# Design review: an antibody Fv against a CID domain-containing protein

The target is a CID domain-containing protein from Bilateria: MEAVKAFNNELYSLNEYKPPISKAKMTQITKSGIKAIKFYKHVVQSVEKFIQKCKPEYKVPGLYVIDSIVRQSRHQFGTEKDVFAPRFSKNIIPTFQHLYRCPSDDKSKIVRVLNLWQKNAVFKSDIIQPLLDMAAGIPPPSVTPVMSSSAAPVNNTTPGQSENTSLL

Starting Fv (heavy chain H:, light chain L:, each numbered sequentially; target residues take no prefix): VH: QVELVQSGAEVKKPGESLKISCKGSGYDFTKQHIGWVRQAPGKGLEWMGIIAPRLSRSRYSPSFQGQVTISADKSISTAYLQWSSLKASDTAMYYCATDLGGLFIFKYWGQGTLVTVSS VL: DIALTQPASVSGSPGQSITISCTGTSSDVGSLNQVSWYQQHPGKAPKLMIEDVSSRPSGVSNRFSGSKSGNTASLTISGLQAEDEADYYCSSANLITANAVFGGGTKLTVL

Folding the sequences together gives this model.
């Protein structure tokens, strides 16, 4: 648990830096997370909580922490031994709901990461596609709708059928 | 070789129904969204809406909500735009286009379907 | 919602540089941070020329460049050629409300 506390200190120190965050700082956070691999569930939970609660300008830095940990884990342990990508996938929908509360400029950066993850098979397409749908304002069926008073309604359309659903 | 091929031109009367198609090939149809764009004669481009073919779920521009139906059949890699009752003001060129990841950046376009509605 | 204003027409001579402007009517979040540009020749579908303010898709000439300053995006065409004569549209989106909008279009004439 001391390794998790060390990781949390490194992670939350992001708030002391103005984005974009340096490669050296990302490397530092990543090494701390890998050092705590015995407690990978707590590491993942800490990143998910940081993303939930951080200011909008830190959403993309939070995403880059996920990417950096997963990439380092796959490089160091091999893709089949990586515990982090499978664990992040468990709460990936609500995590990206929080990530999309970023500044509008940063939304394209999130989508770019998702496309790279799909291209490099970091996550399967079944995990990535719902996240891309959310970027287009088409939330997955299991997602609680946000207030949509200013947005066009989302409907579930079957071939040859039209249904307008304002909330999901 | 991403390609979007649309159905042929249509000449209709007011009050008639119509369903036009957009068939995708050269990519996994379920991994990209399809947008529909209208261009009235001599006018500019208007975004009508978008569909996620994997889910058969669509969103509409406020200007087109309730005016058209956007649908898809992923088994044949085809998206559709449909009217239940055409008006003369529906006379336009209609394009389908791919949209990468909800950025509303329309990378690949169909050739267009001219719809003419007149008495 | 966001309206995008473009000049109705611009003209230039072969070899010159020209700039087409695209101005948003409000500073709404995301509207001019996600700008794309399309070229449309008569009777043809639009072609994506610039994405994400300044990025060129593969196969687009480096004579085309995009930029943004404040609430105005610009498409610049250097080394103007006869085949550049077309209509040009800017587009932007409110990525929070998931709505896209096109500018009114600009007719480029090559003299």
């Amino acid at each position: 648990m001391e390794a998790v506390k060390a990781f949390n200190n490194e992670l939350y120190s992001l708030n002391e830096y103005k984005p974009p965050i340096s490669k050296a700082k990302m490397t530092q956070i990543t090494k701390s997370g890998i050092k705590a691999i015995k407690f990978y569930k707590h590491v993942v939970q800490s990143v998910e909580k940081f993303i939930q609660k951080c200011k909008p300008e830190y959403k993309v830095p939070g995403l880059y922490v996920i990417d950096s940990i997963v990439r380092q884990s796959r490089h160091q342990f091999g893709t089949e031994k990586d515990v982090f990508a499978p664990r992040f996938s468990k709460n990936i929908i609500p995590t990206f709901q929080h990530l999309y509360r970023c500044p509008s400029d940063d939304k394209s950066k999130i989508v770019r990461v998702l496309n790279l993850w799909q291209k490099n098979a970091v996550f399967k397409s079944d995990i990535i596609q719902p996240l891309l749908d959310m970027a287009a304002g088409i939330p997955p069926p299991s997602v609680t709708p946000v207030m949509s008073s200013s947005a066009a309604p989302v409907n579930n359309t079957t071939p040859g059928q039209s249904e307008n659903t304002s909330l999901l | 070789q991403v390609e979007l091929v649309q159905s042929g031109a249509e000449v209709k009367k007011p009050g008639e129904s119509l369903k036009i198609s957009c068939k995708g090939s050269g990519y996994d149809f379920t991994k990209q969204h399809i947008g529909w764009v209208r261009q009235a004669p001599g006018k500019g481009l208007e975004w009508m809406g978008i569909i996620a073919p994997r889910l058969s779920r669509s969103r509409y521009s406020p200007s087109f909500q309730g005016q058209v139906t956007i649908s898809a059949d992923k088994s044949i890699s085809t998206a559709y735009l449909q009217w239940s009752s055409l008006k003369a003001s529906d006379t336009a060129m209609y394009y389908c286009a791919t949209d990468l990841g909800g950025l509303f950046i329309f990378k690949y376009w169909g050739q267009g379907t001219l719809v003419t509605v007149s008495s | 919602d966001i309206a995008l204003t473009q000049p109705a027409s611009v003209s230039g001579s072969p070899g010159q540089s020209i700039t087409i402007s695209c101005t948003g009517t409000s500073s709404d979040v995301g509207s001019l941070n996600q700008v794309s540009w399309y070229q449309q020749h008569p009777g043809k579908a639009p072609k994506l020329m610039i994405e994400d303010v300044s990025s060129r898709p593969s196969g687009v000439s480096n004579r085309f460049s995009g930029s943004k300053s404040g609430n105005t995006a610009s498409l610049t065409i250097s080394g103007l050629q006869a085949e550049d004569e077309a209509d040009y549209y800017c587009s932007s989106a409110n990525l929070i409300t998931a709505n896209a909008v096109f500018g009114g279009g600009t007719k480029l004439t090559v003299l």

All structures and binding effects described here are computed predictions, and none has been measured experimentally.

## 1. H:Leu100Phe and L:Ala98Gly

H:Leu100 in CDR-H3 grazes Asn115, and L:Ala98 in CDR-L3 lies just within reach of Ala136 and Gly137. With both mutated, predicted affinity falls relative to the starting design. The variant has no reliable pose, so the effects of added bulk and a looser backbone remain unresolved.

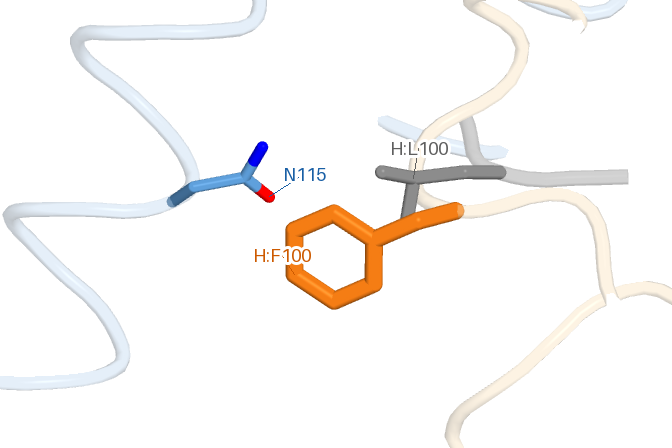
H:Leu100Phe near Asn115, with the old side chain gray, the new one orange and the target blue. The close-ups each come from a single predicted structure, whose polar contacts are dashed; the text counts only contacts that most of the models share.

## 2. H:Arg59Ser

H:Arg59 in CDR-H2 hydrogen-bonds to the backbones of Gly137 and Ala152, and rests against both residues as well as Ile138 and Val154. Serine has a negative predicted effect. Its placement is uncertain, but it is probably too short to reach the target's backbone.

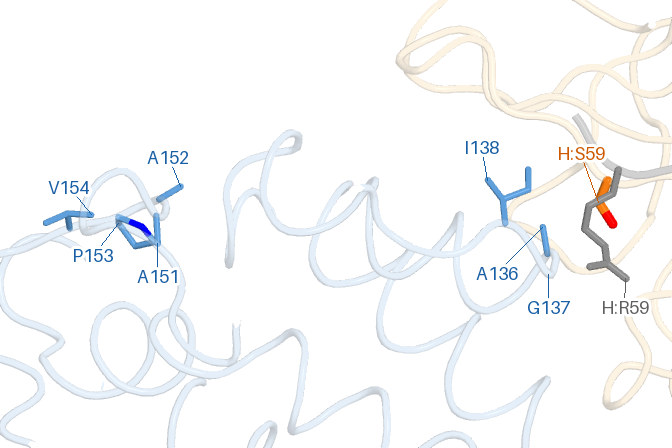
H:Arg59Ser beside Gly137, Ile138, Ala152 and Val154.

## 3. H:Arg59Gly

Glycine removes the same arginine side chain that spans Gly137 and Ala152. Predicted affinity falls sharply. No dependable complex emerges; extra loop flexibility may compound the loss of the side chain.

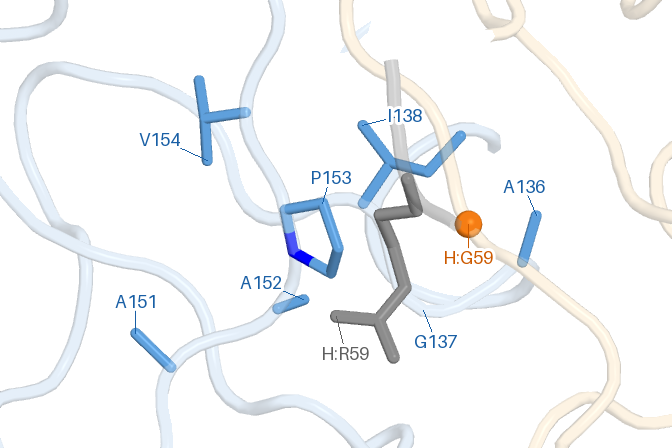
H:Arg59Gly with Gly137, Ile138, Ala152 and Val154.

## 4. H:Lys31Pro

In CDR-H1, H:Lys31 lies against Gln118 and Gln129 and hydrogen-bonds to Ser125. The predicted effect of proline is strongly negative. The pose is unresolved, but proline lacks lysine's reach and may also distort the loop.

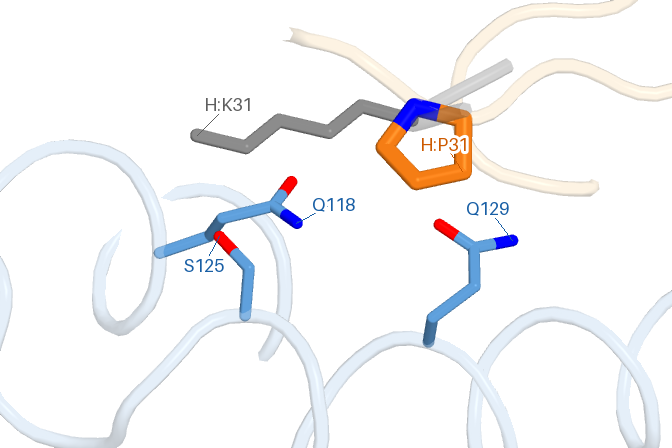
H:Lys31Pro near Gln118, Ser125 and Gln129.

## 5. H:His33Arg

H:His33, also in CDR-H1, hydrogen-bonds to Asp133 on a target helix. Arginine lowers predicted affinity greatly and leaves no trustworthy pose. Although its charge complements aspartate, the site probably depends on histidine's size and shape.

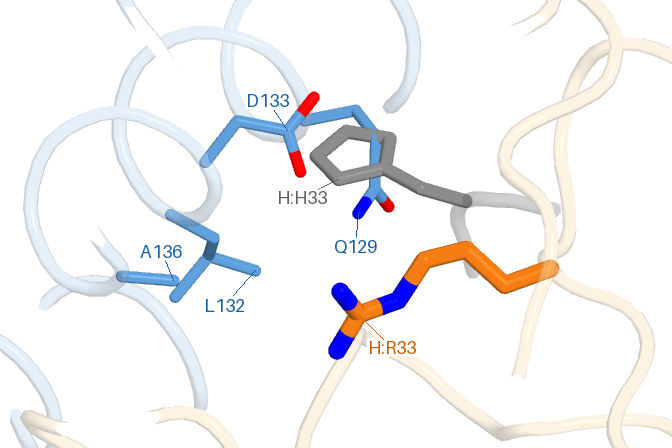
H:His33Arg among Gln129, Leu132, Asp133 and Ala136.

## 6. H:Arg59Asn and L:Gln34Leu

This variant replaces the arginine bonded to Gly137 and Ala152, together with the CDR-L1 glutamine that hydrogen-bonds to Ser108. Predicted affinity rises sharply, and both mutations are carried forward in the best design so far.

The pose shifts. H:Asn59 hydrogen-bonds to the Ala136 backbone and sits against Gly137, while L:Leu34 rests on Ser108. Packing is lost between H:Lys31 and Gln129 and between H:Arg57 and Asn156. A compact amide may suit the nearby backbone, and leucine may cover the helix well, but this comparison cannot divide the credit.

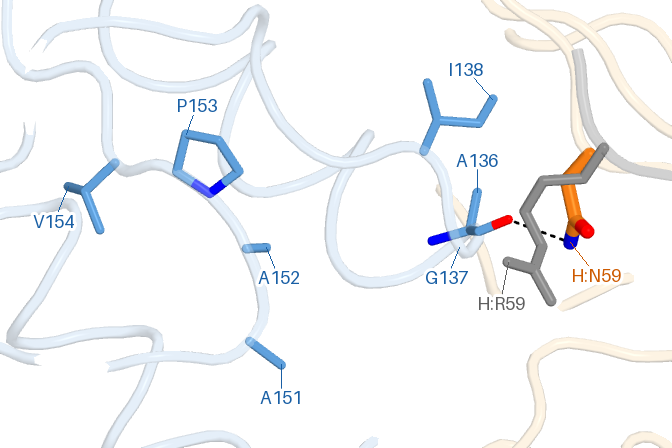
H:Arg59Asn beside Ala136, Gly137 and Ile138.

## 7. H:Gly101Ser

H:Gly101 in CDR-H3 makes only faint contact with Val111, Asn115 and Leu132. The predicted effect of serine is positive, so it is kept.

H:Ser101 forms a backbone hydrogen bond with Asn115. CDR-H1 also adjusts: H:Gln32 gains a hydrogen bond to Gln118, a backbone bond with Gln129 and packing against Leu132. Meanwhile, H:Lys31 loses its bonds to Ser125 and Gln129, and H:His33 comes off Leu132. Serine is less flexible than glycine and may steady CDR-H3 against the helix.

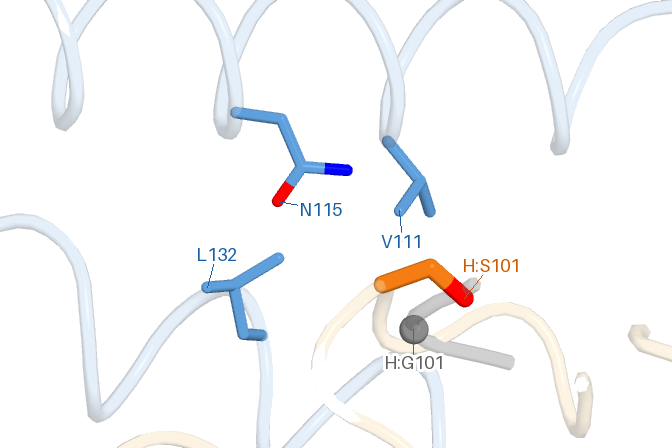
H:Gly101Ser near Val111, Asn115 and Leu132.

## 8. H:Asn59Arg

Arginine returns in place of the asparagine that bonds to the Ala136 backbone and contacts Gly137. Predicted affinity falls against the best design so far.

In a shifted pose, arginine still meets Gly137 but lacks the hydrogen bond, and H:Ile50 gains contact with Ile138. Asparagine therefore contributes in its own right in this background, plausibly through that bond. The contribution of L:Leu34 remains unknown.

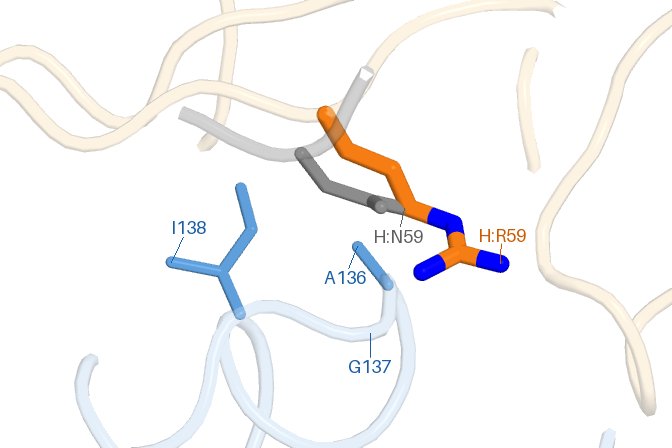
H:Asn59Arg with Ala136, Gly137 and Ile138.

## 9. H:Ser58Lys and L:Leu95Ile

H:Ser58 in CDR-H2 brushes Ile138. L:Leu95 in CDR-L3 makes a backbone hydrogen bond with Lys107 and lies against it and Ser108. Together the mutations have a strongly negative predicted effect, and the Fv cannot be placed reliably. Lysine's length and charge, isoleucine's branching near the backbone, or both could be responsible.

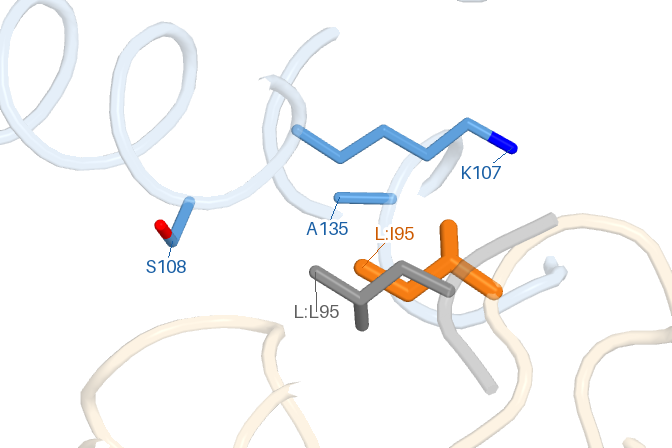
L:Leu95Ile near Lys107, Ser108 and Ala135.

## 10. H:Leu103Val

H:Leu103 in CDR-H3 nestles against Ser108 and Val111, about a helical turn apart. With valine, predicted affinity drops steeply.

The Fv moves, and valine only skims Val111 and Asn115. H:Gln32 loses its Gln129 backbone bond and Leu132 packing, and L:Ala98 loses its packing against Ala136. The shorter side chain probably cannot fill the space that leucine occupies.

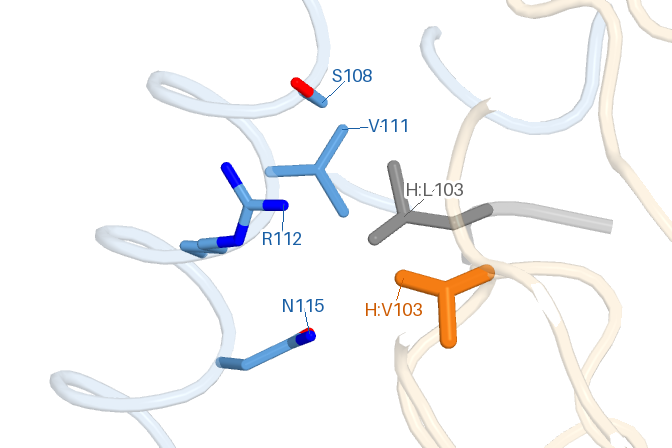
H:Leu103Val beside Ser108, Val111, Arg112 and Asn115.

## 11. H:Leu103Ile

Isoleucine matches the volume of the leucine on Ser108 and Val111 but branches closer to the backbone. The predicted effect is strongly negative.

In the altered pose it contacts Val111 and Ala135, while H:Gln32 loses its bonds with Gln118 and Gln129 and its packing against Leu132. Taken with valine, this suggests that the site needs leucine's shape as well as its hydrophobicity.

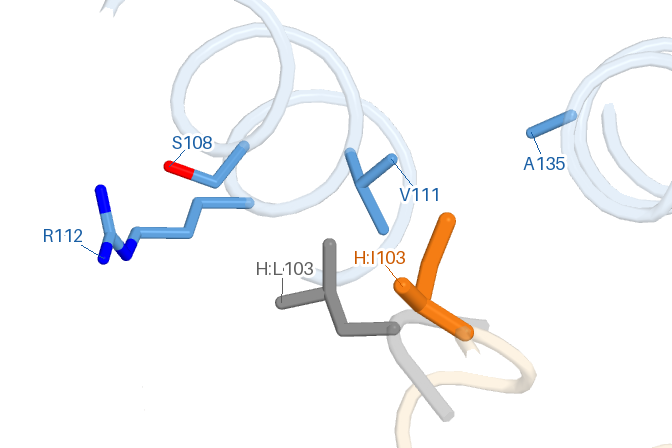
H:Leu103Ile with Ser108, Val111, Arg112 and Ala135.

## 12. H:Arg57Ser

In the best design so far, H:Arg57 of CDR-H2 only grazes Ile138 and Pro139. Serine leaves predicted affinity essentially unchanged and is not adopted. It retains a faint contact with Ile138, and H:Gln32 loses its backbone bond with Gln129. Arginine appears to contribute little in this background.

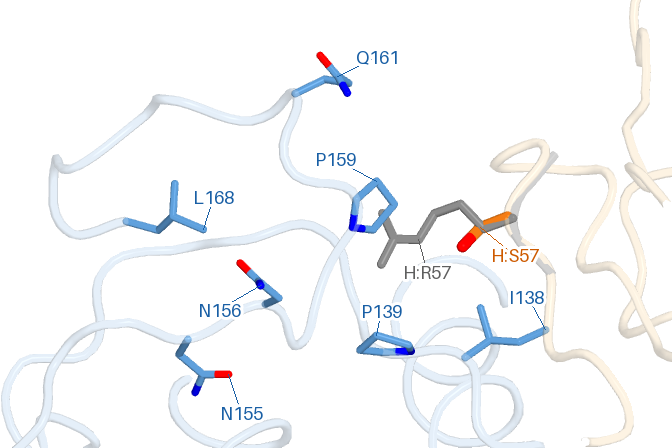
H:Arg57Ser near Ile138, Pro139, Asn155 and Asn156.

## 13. H:His33Asn

H:His33 now rests on Ala136 as well as bonding to Asp133. Predicted affinity falls a long way with asparagine, and no credible pose results. Because asparagine can also form hydrogen bonds, the histidine ring's reach and packing probably matter.

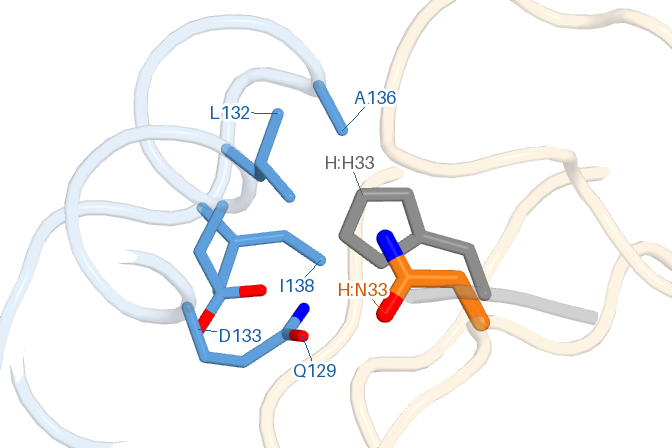
H:His33Asn among Leu132, Asp133, Ala136 and Ile138.

## 14. H:Ser58Tyr

A large aromatic side chain replaces the serine at the edge of Ile138. The result is a large fall in predicted affinity.

Tyrosine makes only glancing contact with Gly137, Ile138 and Thr158. As the Fv shifts, L:Asn33 gains a backbone hydrogen bond with Arg112, and L:Leu34 comes off Ser108. The ring may disturb the overall fit while burying little surface itself.

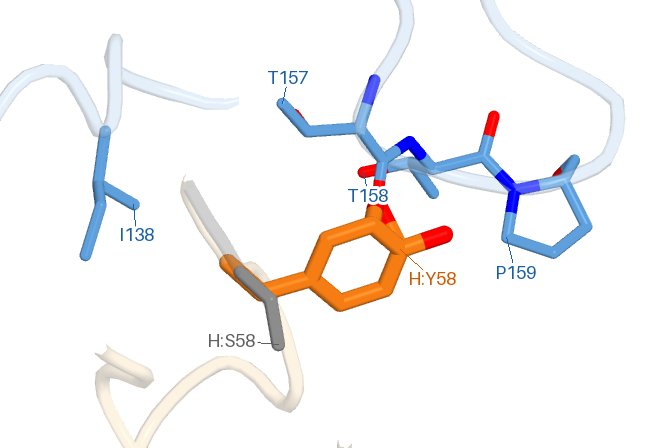
H:Ser58Tyr near Ile138, Thr157, Thr158 and Pro159, with the old binder laid onto the new pose.

## 15. H:His33Trp and L:Asn33Gly

H:His33 bonds to Asp133 and contacts Ala136, while L:Asn33 in CDR-L1 hydrogen-bonds to Asp105. Mutating both has a strongly negative predicted effect, with no reliable structure to inspect. Tryptophan may crowd its site, and glycine has no side chain to offer Asp105, but neither effect is isolated.

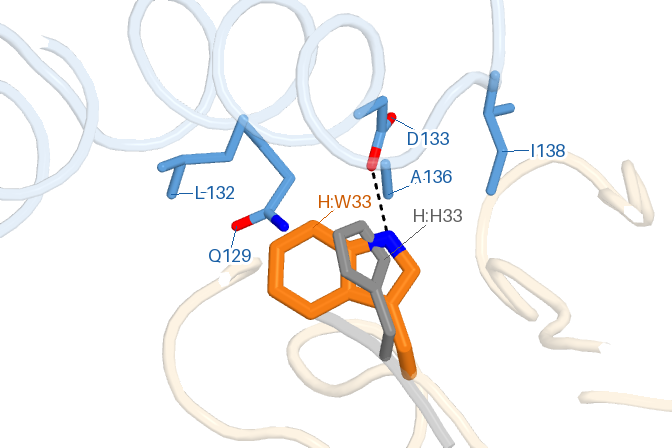
H:His33Trp beside Leu132, Asp133, Ala136 and Ile138.

## 16. H:Gln32His

H:Gln32 hydrogen-bonds to Asn115 and Gln118, makes a backbone bond with Gln129 and leans on Leu132. The predicted effect of histidine is roughly neutral, and glutamine stays.

The pose shifts and histidine holds no consistent target contact. However, H:Lys31 regains its hydrogen bond to Ser125 and its backbone bond with Gln129, so these neighbours may compensate for one another.

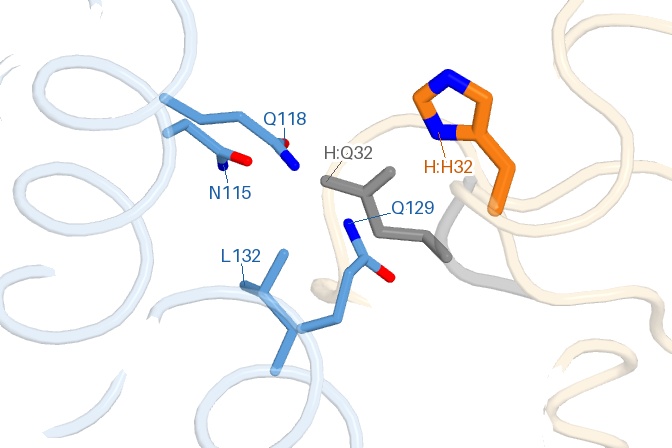
H:Gln32His among Asn115, Gln118, Gln129 and Leu132.

## 17. H:Leu55Thr

H:Leu55 in CDR-H2 has marginal contact with Asp133 and Pro141. Threonine raises predicted affinity and is retained.

H:Thr55 settles against Pro141. H:Lys31 gains packing against Gln118, and H:His33 against Leu132 and Ile138, although H:Gln32 loses its bond to Gln118. The smaller, more polar side chain may let the heavy-chain loops sit closer to the target.

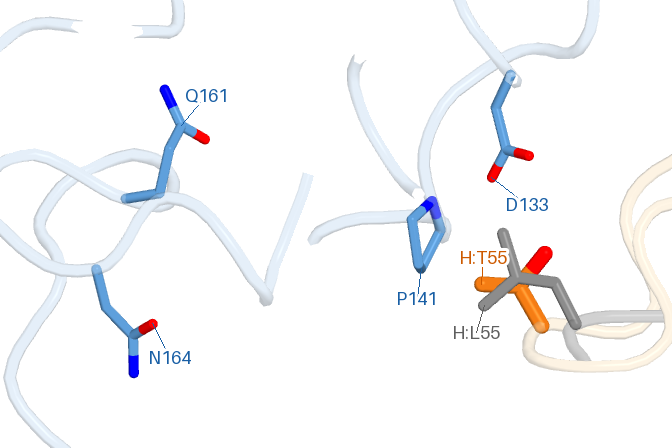
H:Leu55Thr near Asp133 and Pro141.

## The best design overall

The best design carries H:Leu55Thr, H:Arg59Asn, H:Gly101Ser and L:Gln34Leu. Its predicted affinity is far above that of the starting Fv, and its interface is modelled with confidence.

Its sequence is: VH: QVELVQSGAEVKKPGESLKISCKGSGYDFTKQHIGWVRQAPGKGLEWMGIIAPRTSRSNYSPSFQGQVTISADKSISTAYLQWSSLKASDTAMYYCATDLSGLFIFKYWGQGTLVTVSS VL: DIALTQPASVSGSPGQSITISCTGTSSDVGSLNLVSWYQQHPGKAPKLMIEDVSSRPSGVSNRFSGSKSGNTASLTISGLQAEDEADYYCSSANLITANAVFGGGTKLTVL

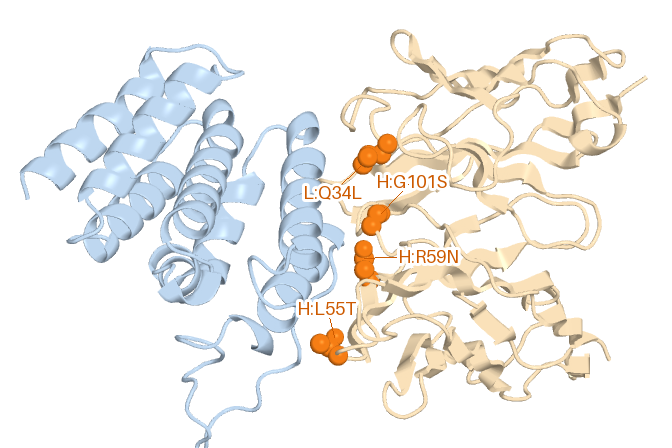
The final complex, with the target pale blue, the binder pale orange and the side chains that differ from the start as orange spheres.

## What this target wants from a binder

Around the helix bearing Asp133, the predictions favor histidine at H:33, which bonds to that aspartate and lies against Leu132 and Ile138. H:Arg54, never varied, adds a salt bridge to Asp133. H:Lys31 covers Gln118 and Gln129, while H:32 accepts glutamine or histidine.

On the helix bearing Ser108, they favor leucine at H:103 and serine over glycine at H:101, next to Asn115. The light chain supplies L:Leu34 and L:Leu95 against Ser108, L:Asn33 bonded to Asp105, and a salt bridge from L:Asp52 to Arg112, though none of these is tested alone.

Along Ala136 to Pro141, they favor compact polar side chains: asparagine at H:59 to meet the backbone, threonine at H:55 against Pro141, and serine at H:58. H:Arg57 lies along Pro139 to Pro141 in the final model, so its earlier tolerance of serine may no longer hold.

The predictions argue against proline at H:31, replacing H:His33, valine or isoleucine at H:103, a bulky residue at H:58, and serine or glycine at H:59. At H:33 and H:103 especially, shape appears to matter more than a plausible match in charge or hydrophobicity.